# Side-chain swaps in a nanobody against SpoVG

The starting design is a nanobody (VHH) of 120 residues, modelled against the putative septation protein SpoVG. All structures and binding outcomes here come from computation, not from experiment.

Target sequence: MDITDIRIKKVESKNSGSKLLAYVAVTFDNCLVLHNIRVIKGQKGVFIAMPNRRTRVGEYKDIVHPISQDFRKTLQTSIFKEYVRENPADLELELDF

Starting design: QVQLQESGGGLVQPGGSLRLSCAASGSLSSDTFLGWYRQDPGKGRELVALIVSEEYIYYAGSVKGRFTISRDNAKNTVYLEMSSLKPEDTAVYYCNALVITPRGLVTAFWGQGTQVTVSS

The predicted pose of the binder on its target:
């Protein structure tokens, strides 16, 4: 399963208590797009969050996620590479590690 | 855990050249993002150069054509070759590694910095 397109939509937001940096859409094999992947700055660094929904007990569960560690790494690395390619200035300000 | 140590800074005249080196402890994967930042006292850090992949290297506009970043994976070392140095290039230069952990967290590692001073 190949990643064939990555689209980044940067968030210029006043509403980020969780510091949402971007929405991401990933196309697989030119045939399936996954929306609502997010780039989030947390307290310990930046992470890629999969689309989720709120459960009945108030927890958030991913509705889609990689099941292999190799594919998880490939997906996260590819998204972060594209984010940095489009937003190099963010390494000076928003990705202060 | 990655530890970074810069070397090669110093005093140089305008128009001169320096080569900065950054040795890493431990093995760096091909998925590690390696870069150089610089900082004047009292100012924010400026991204100078970043190896995003074998196919994409970023340079700040102020150094493009004068600076070259490279890496030697066998030696776990990243280099910044600086030429045609200007007084404006005077700064502390920091080596940086961005690593994606198995849990998907992007974590930064920084060196201690090396001073570059360009003065007549």
């Amino acid at each position: 399963m190949d990643i064939t397109d990555i689209r980044i939509k940067k968030v210029e937001s006043k509403n980020s208590g969780s510091k949402l940096l971007a929405y991401v859409a990933v196309t697989f094999d030119n045939c399936l797009v996954l929306h609502n992947i997010r780039v989030i700055k947390g307290q310990k660094g930046v992470f890629i969050a999969m689309p989720n929904r709120r459960t009945r007990v108030g927890e958030y569960k991913d509705i889609v996620h990689p099941i292999s560690q190799d594919f998880r790494k490939t997906l996260q690395t590819s998204i972060f590479k594209e984010y940095v390619r489009e937003n190099p200035a963010d390494l000076e300000l928003e990705l202060d590690f | 855990q990655v530890q970074l140590q810069e070397s090669g800074g110093g005093l140089v005249q305008p128009g001169g050249s320096l080569r900065l080196s950054c040795a890493a402890s431990g093995s760096l994967s091909s998925d590690t993002f390696l870069g150089w930042y610089r900082q004047d006292p009292g100012k924010g850090r400026e991204l100078v150069a970043l190896i995003v992949s074998e196919e994409y290297i970023y340079y700040a506009g102020s150094v493009k054509g004068r600076f070259t970043i490279s890496r030697d994976n066998a030696k776990n070392t990243v280099y910044l070759e600086m030429s045609s140095l200007k007084p404006e290039d005077t700064a502390v230069y920091y080596c940086n590694a961005l690593v994606i952990t198995p849990r998907g967290l992007v974590t930064a590692f920084w060196g201690q910095g090396t001073q570059v001073t360009v003065s007549s």

Residues are numbered sequentially along each chain, not by an antibody scheme.

The nanobody lies along a helical face of SpoVG. In CDR1, Asp31 forms a salt bridge with the target's Lys73, and Phe33 rests against its Phe80 and Lys81. CDR2 and nearby framework residues cover the target from Lys81 to Glu92. CDR3 touches the target's Thr77, Phe80 and terminal Phe97, and reaches a strand where the binder's Val106 makes a backbone-to-backbone hydrogen bond with SpoVG's Val46.

Each candidate is made from the best design so far and compared with it.

## Leu105→Phe

What does Leu105→Phe do in CDR3?

The predicted effect is neutral, and the starting design stays. Leucine lies against the target's Lys44 and Gly45, where a loop meets the strand. Phenylalanine keeps both and reaches the target's Phe47 too. Elsewhere, the binder's Leu98 gains SpoVG's Leu95, while Tyr37 loses Leu91 and Val106 loses Phe97, so gains and losses may cancel.

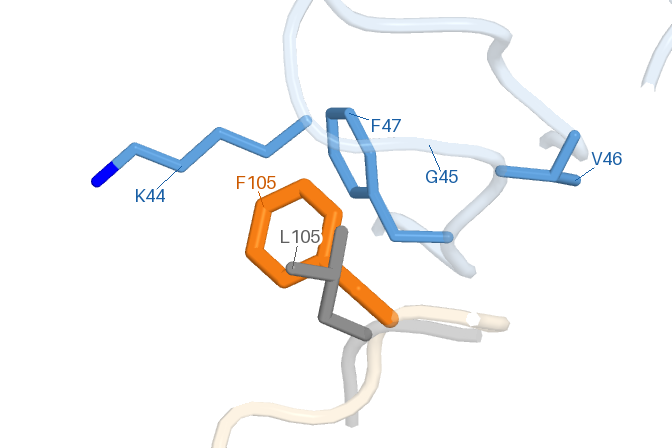
Leu105→Phe beside the target's Lys44, Gly45, Val46 and Phe47, with the old side chain in gray, the new one in orange and target residues in blue. Each close-up shows one of several predicted models, with close polar atoms joined by dashes; the text counts only contacts that most of the models share.

## Asp31→Gly + Leu105→Gly

How does the design fare with Asp31→Gly + Leu105→Gly?

It ranks far lower and is set aside. The model cannot place this candidate reliably, so there are no new contacts to read. Glycine removes both the charge that paired with the target's Lys73 and the side chain covering its Lys44 and Gly45, and it makes loops more flexible. Either swap could be responsible.

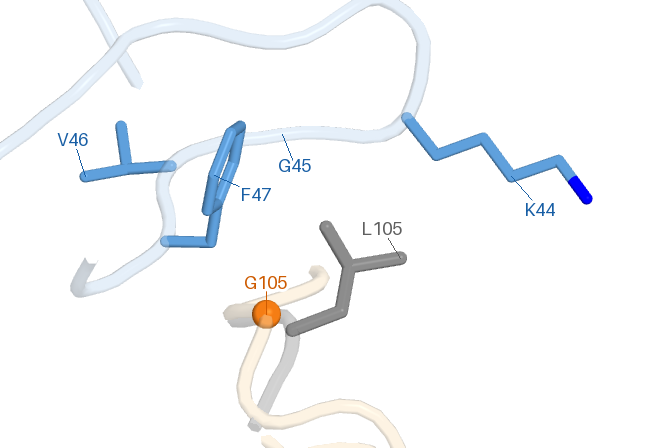
Leu105→Gly with the target's Lys44, Gly45, Val46 and Phe47.

## Leu105→Tyr

What about Leu105→Tyr?

Predicted affinity is about the same, so leucine remains. Like phenylalanine, tyrosine adds the target's Phe47 to Lys44 and Gly45, and the binder's Tyr37 and Val106 lose the same contacts as with that ring. The binder's Phe33 picks up SpoVG's Val84. Position 105 seems to have room for a ring without profiting from one.

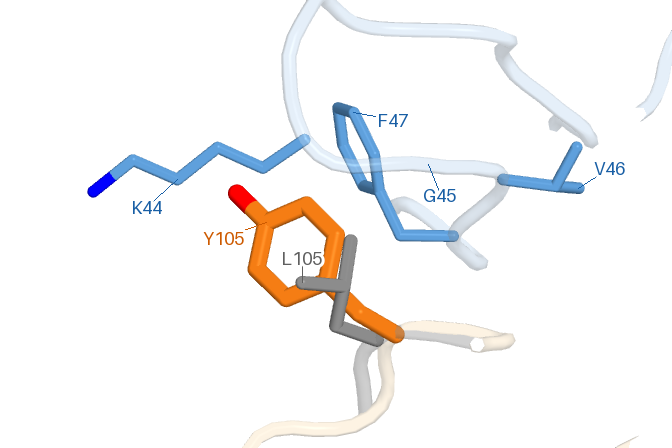
Leu105→Tyr next to Lys44, Gly45, Val46 and Phe47 of the target.

## Leu50→Glu + Leu105→Arg

What happens with Leu50→Glu + Leu105→Arg?

The candidate scores far below the starting design and is dropped. No dependable binding arrangement emerges. Leu50 in CDR2 had met the target's Leu91, a nonpolar partner that offers glutamate nothing, while arginine at 105 would bring positive charge near the target's Lys44. Both are plausible penalties, and this pair cannot separate them.

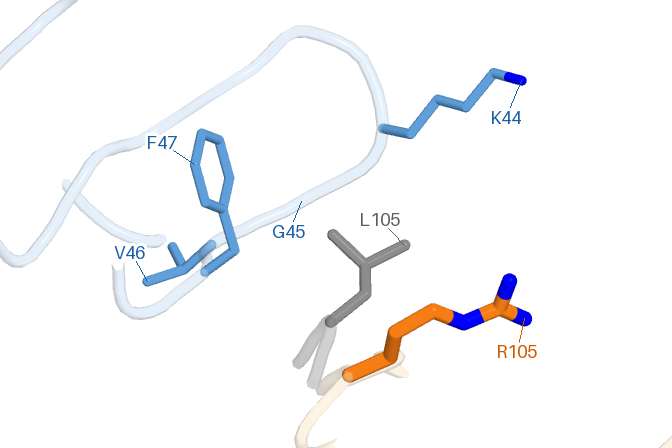
Leu105→Arg, with the variant laid onto the earlier design's pose, near the target's Lys44, Gly45, Val46 and Phe47.

## Asp31→Glu

Does Asp31→Glu change anything in CDR1?

It ranks about level, and aspartate stays. Glutamate has the same charge on a longer side chain, yet it gives up the salt bridge with the target's Lys73 and leans on Thr77 instead. That particular bridge therefore appears dispensable, at least when another acidic residue takes the position.

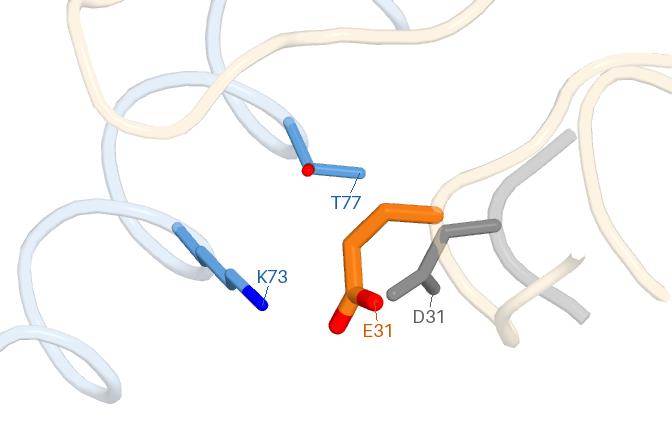
Asp31→Glu with the target's Lys73 and Thr77.

## Phe33→Ile

How does Phe33→Ile compare?

This swap is expected to enhance affinity, and the candidate becomes the best design so far. Isoleucine touches the same target residues as the ring did, Phe80 and Lys81. Nearby in CDR1, Asp31 gains a salt bridge with SpoVG's Lys81, while losing its close packing against Lys73. The smaller side chain may let the loop settle more favorably against the helix while still covering its nonpolar surface.

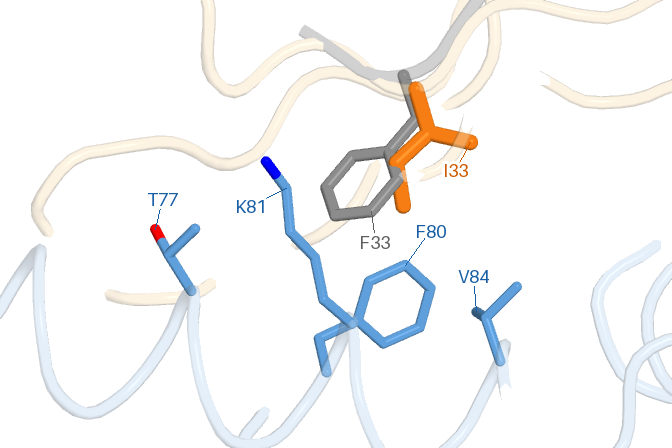
Phe33→Ile among the target's Thr77, Phe80, Lys81 and Val84.

## Ile33→Ala + Tyr58→Leu

What comes of Ile33→Ala + Tyr58→Leu?

The predicted effect is strongly negative, so the Ile33 design stands. The modelled complex is too uncertain to show contacts. Alanine would cover less of the target's Phe80 and Lys81, and leucine replaces the CDR2 ring that lay against its Pro88. Weaker packing at either place could account for the result.

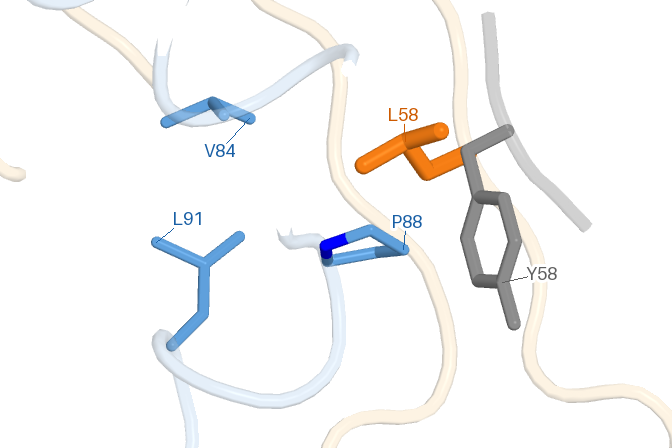
Tyr58→Leu near the target's Val84, Pro88 and Leu91.

## Val52→Ile + Ala108→Ser

Where does Val52→Ile + Ala108→Ser rank?

It comes out about even with the best design so far, and neither swap is kept. In CDR2, isoleucine retains valine's packing and backbone hydrogen bond with the target's Lys81, and extends to Val84 and Arg85. In CDR3, serine touches the target's Phe97 as alanine did, and the binder's Leu98 also gains contact with that ring. Here, broader contact brings no predicted benefit.

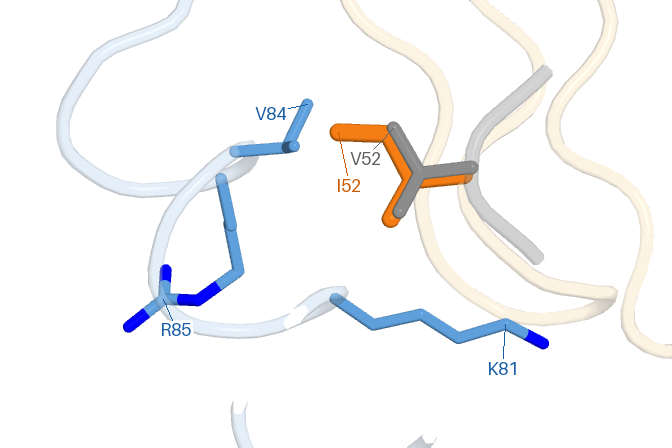
Val52→Ile against the target's Lys81, Val84 and Arg85.

## Ala108→Ser

And Ala108→Ser by itself?

Computed affinity is essentially unchanged, so alanine remains. Serine keeps the contact with the target's Phe97 and adds a hydrogen bond to that residue's backbone. A bond to the end of a chain may be worth little, since water can satisfy the same groups.

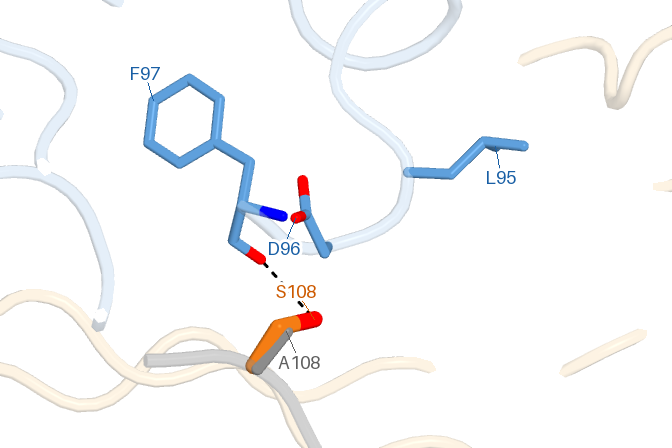
Ala108→Ser beside the target's Leu95, Asp96 and Phe97.

## Tyr58→Val

What is the effect of Tyr58→Val in CDR2?

It is expected to reduce affinity sharply, and tyrosine is retained. Valine still touches the target's Pro88, but the binder's Ile33 and Leu98 both lose SpoVG's Phe80. Aromatic rings stack well against proline, and the more distant losses suggest that this one may help set the seating of the whole nanobody.

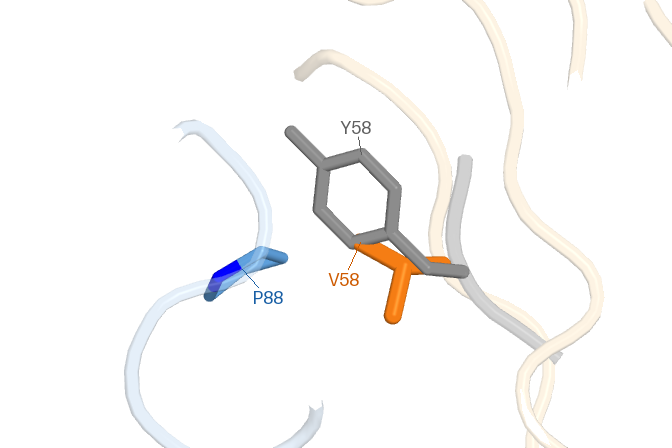
Tyr58→Val with the target's Pro88.

## Tyr58→Ile

How does Tyr58→Ile fare?

It scores below the best design so far and is not carried forward, though the drop is smaller than with valine. Isoleucine touches the target's Pro88 just as tyrosine does, so the contacts alone do not explain the difference. A broad, flat ring may simply cover proline better than a branched aliphatic side chain can.

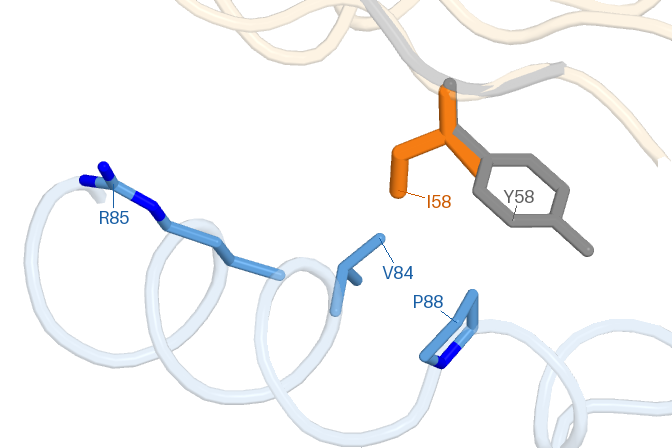
Tyr58→Ile near the target's Val84, Arg85 and Pro88.

## Leu98→Ile + Ile100→Phe

What does Leu98→Ile + Ile100→Phe do in CDR3?

The predicted effect is positive, and both swaps join Ile33 in the best design so far. Position 98 keeps the target's Phe80 and trades Leu91 for Phe97. At 100, phenylalanine holds on to the target's Thr77 and Phe80 and spreads to Gln76 and Lys81. The binder's Asp31 also gains a backbone hydrogen bond to SpoVG's Lys81, and framework residues Tyr37 and Trp110 meet its Glu92. Fuller coverage of the helix is a plausible reason for the gain, but neither swap is tested alone.

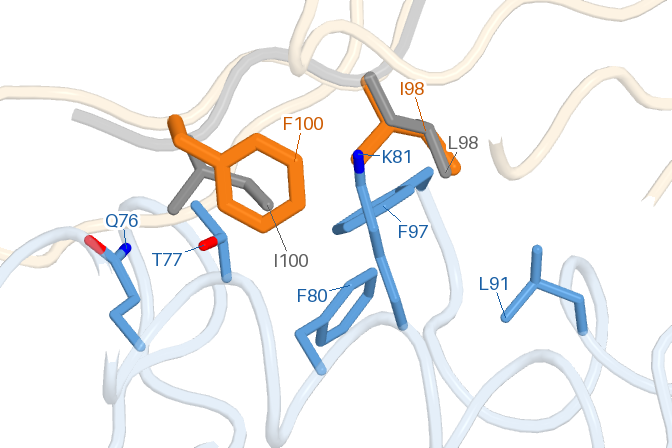
Leu98→Ile + Ile100→Phe among the target's Gln76, Thr77, Phe80, Lys81, Leu91 and Phe97.

## Leu105→Gly + Ala108→Pro

What follows from Leu105→Gly + Ala108→Pro?

The candidate ranks much lower and is discarded. Glycine leaves the target's Lys44 and Gly45 and only grazes Val46 and Phe47, while proline keeps alanine's contact with its Phe97. The binder's Trp110 shifts from SpoVG's Glu92 to Phe97, and Leu50 and Val52 gain Leu91 and Val84, respectively. Lost packing at 105 could be the cause, as could proline's constraint on the CDR3 backbone.

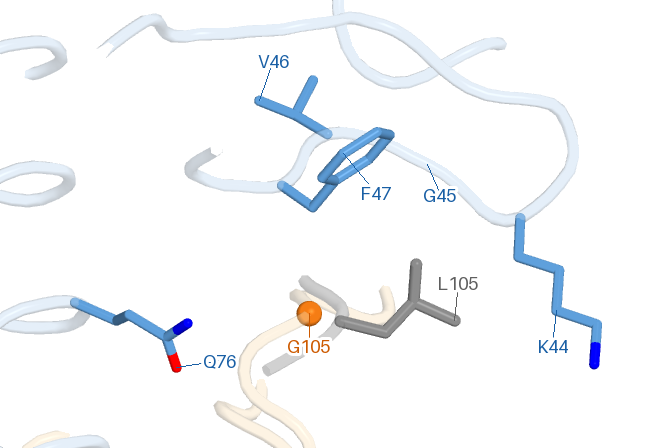
Leu105→Gly with the target's Lys44, Gly45, Val46, Phe47 and Gln76.

## Val106→Ile

What does Val106→Ile bring?

Affinity is predicted to rise, making this the best design so far. Isoleucine preserves the backbone hydrogen bond with the target's Val46 and the packing against Val46 and Phe80, and it also reaches Ile48 and Gln76. Both side chains are beta-branched, which suits a strand-like backbone. The extra carbon probably fills space between the target's strand and helix.

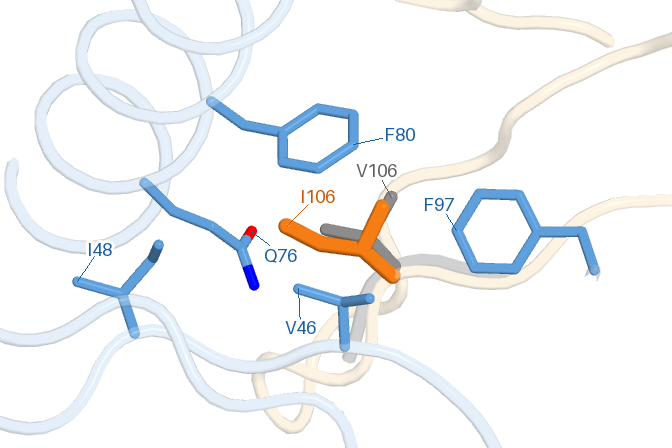
Val106→Ile among the target's Val46, Ile48, Gln76, Phe80 and Phe97.

## Ile98→Phe + Ala108→Ser

How does the interface respond to Ile98→Phe + Ala108→Ser?

The pair is expected to reduce affinity greatly, and neither swap is kept. Phenylalanine stays on the target's Phe80 but exchanges Phe97 for Leu91 and Leu95. Serine loses Phe97 too and finds no stable partner. The binder's Tyr37 and Trp110 leave SpoVG's Glu92, and Val52 loses its hydrogen bond to Lys81 while gaining Arg85. Since Ser108 was neutral in an earlier design, suspicion falls on the bulk of Phe98, though that swap is not isolated.

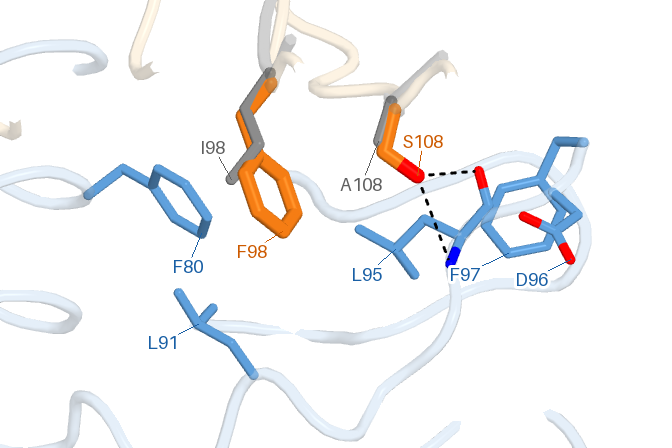
Ile98→Phe + Ala108→Ser with the target's Phe80, Leu91, Leu95, Asp96 and Phe97.

## Ser53→Arg

What happens with Ser53→Arg in CDR2?

It scores far below the best design so far, so serine stays. Serine only brushes the target's Lys81, and with arginine the model finds no convincing placement for the nanobody. A long, positive side chain near the target's Lys81 and Arg85 may cause repulsion, crowding or both.

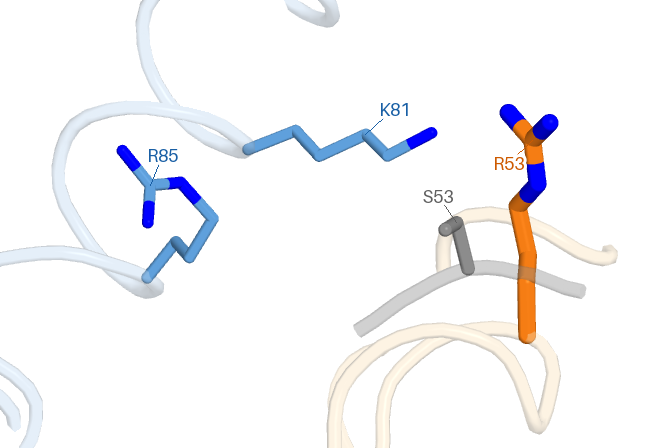
Ser53→Arg near the target's Lys81 and Arg85.

## The resulting design

The best design overall carries Phe33→Ile + Leu98→Ile + Ile100→Phe + Val106→Ile. It ranks far higher than the start, and its interface is predicted with confidence.

Final sequence: QVQLQESGGGLVQPGGSLRLSCAASGSLSSDTILGWYRQDPGKGRELVALIVSEEYIYYAGSVKGRFTISRDNAKNTVYLEMSSLKPEDTAVYYCNAIVFTPRGLITAFWGQGTQVTVSS

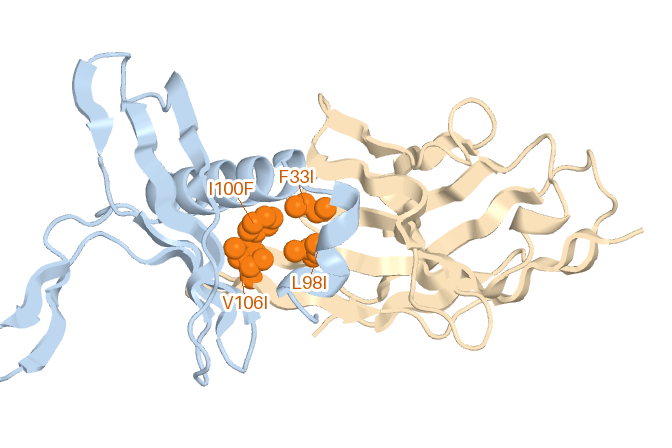
The whole final complex, with the target in pale blue, the binder in pale orange and the side chains that differ from the start as orange spheres.

## What does SpoVG want from a binder?

The predictions favor well-fitted nonpolar side chains around the target's Phe80. Isoleucine at binder position 33 meets Phe80 and Lys81. Ile98 and Phe100, favored as a pair, cover the target's Phe97 and its helix from Gln76 to Lys81. Ile106 spans strand and helix while keeping the backbone hydrogen bond to SpoVG's Val46.

Around that core, the models prefer tyrosine at binder position 58, against the target's Pro88. Position 105 accepts leucine or an aromatic ring, and 108 accepts alanine or serine. Asp31 complements the target's Lys73 and Lys81, although glutamate does about as well in the starting design.

The clearest things to avoid are valine or isoleucine at binder position 58 and arginine at 53. Glycine at 31 or 105, alanine at 33, glutamate at 50, leucine at 58, phenylalanine at 98, arginine at 105 and proline at 108 all occur in poorly ranked pairs, so their individual effects remain uncertain. Extra contacts alone do not ensure better predicted affinity: the favored changes are all exchanges of one nonpolar shape for another beside Phe80.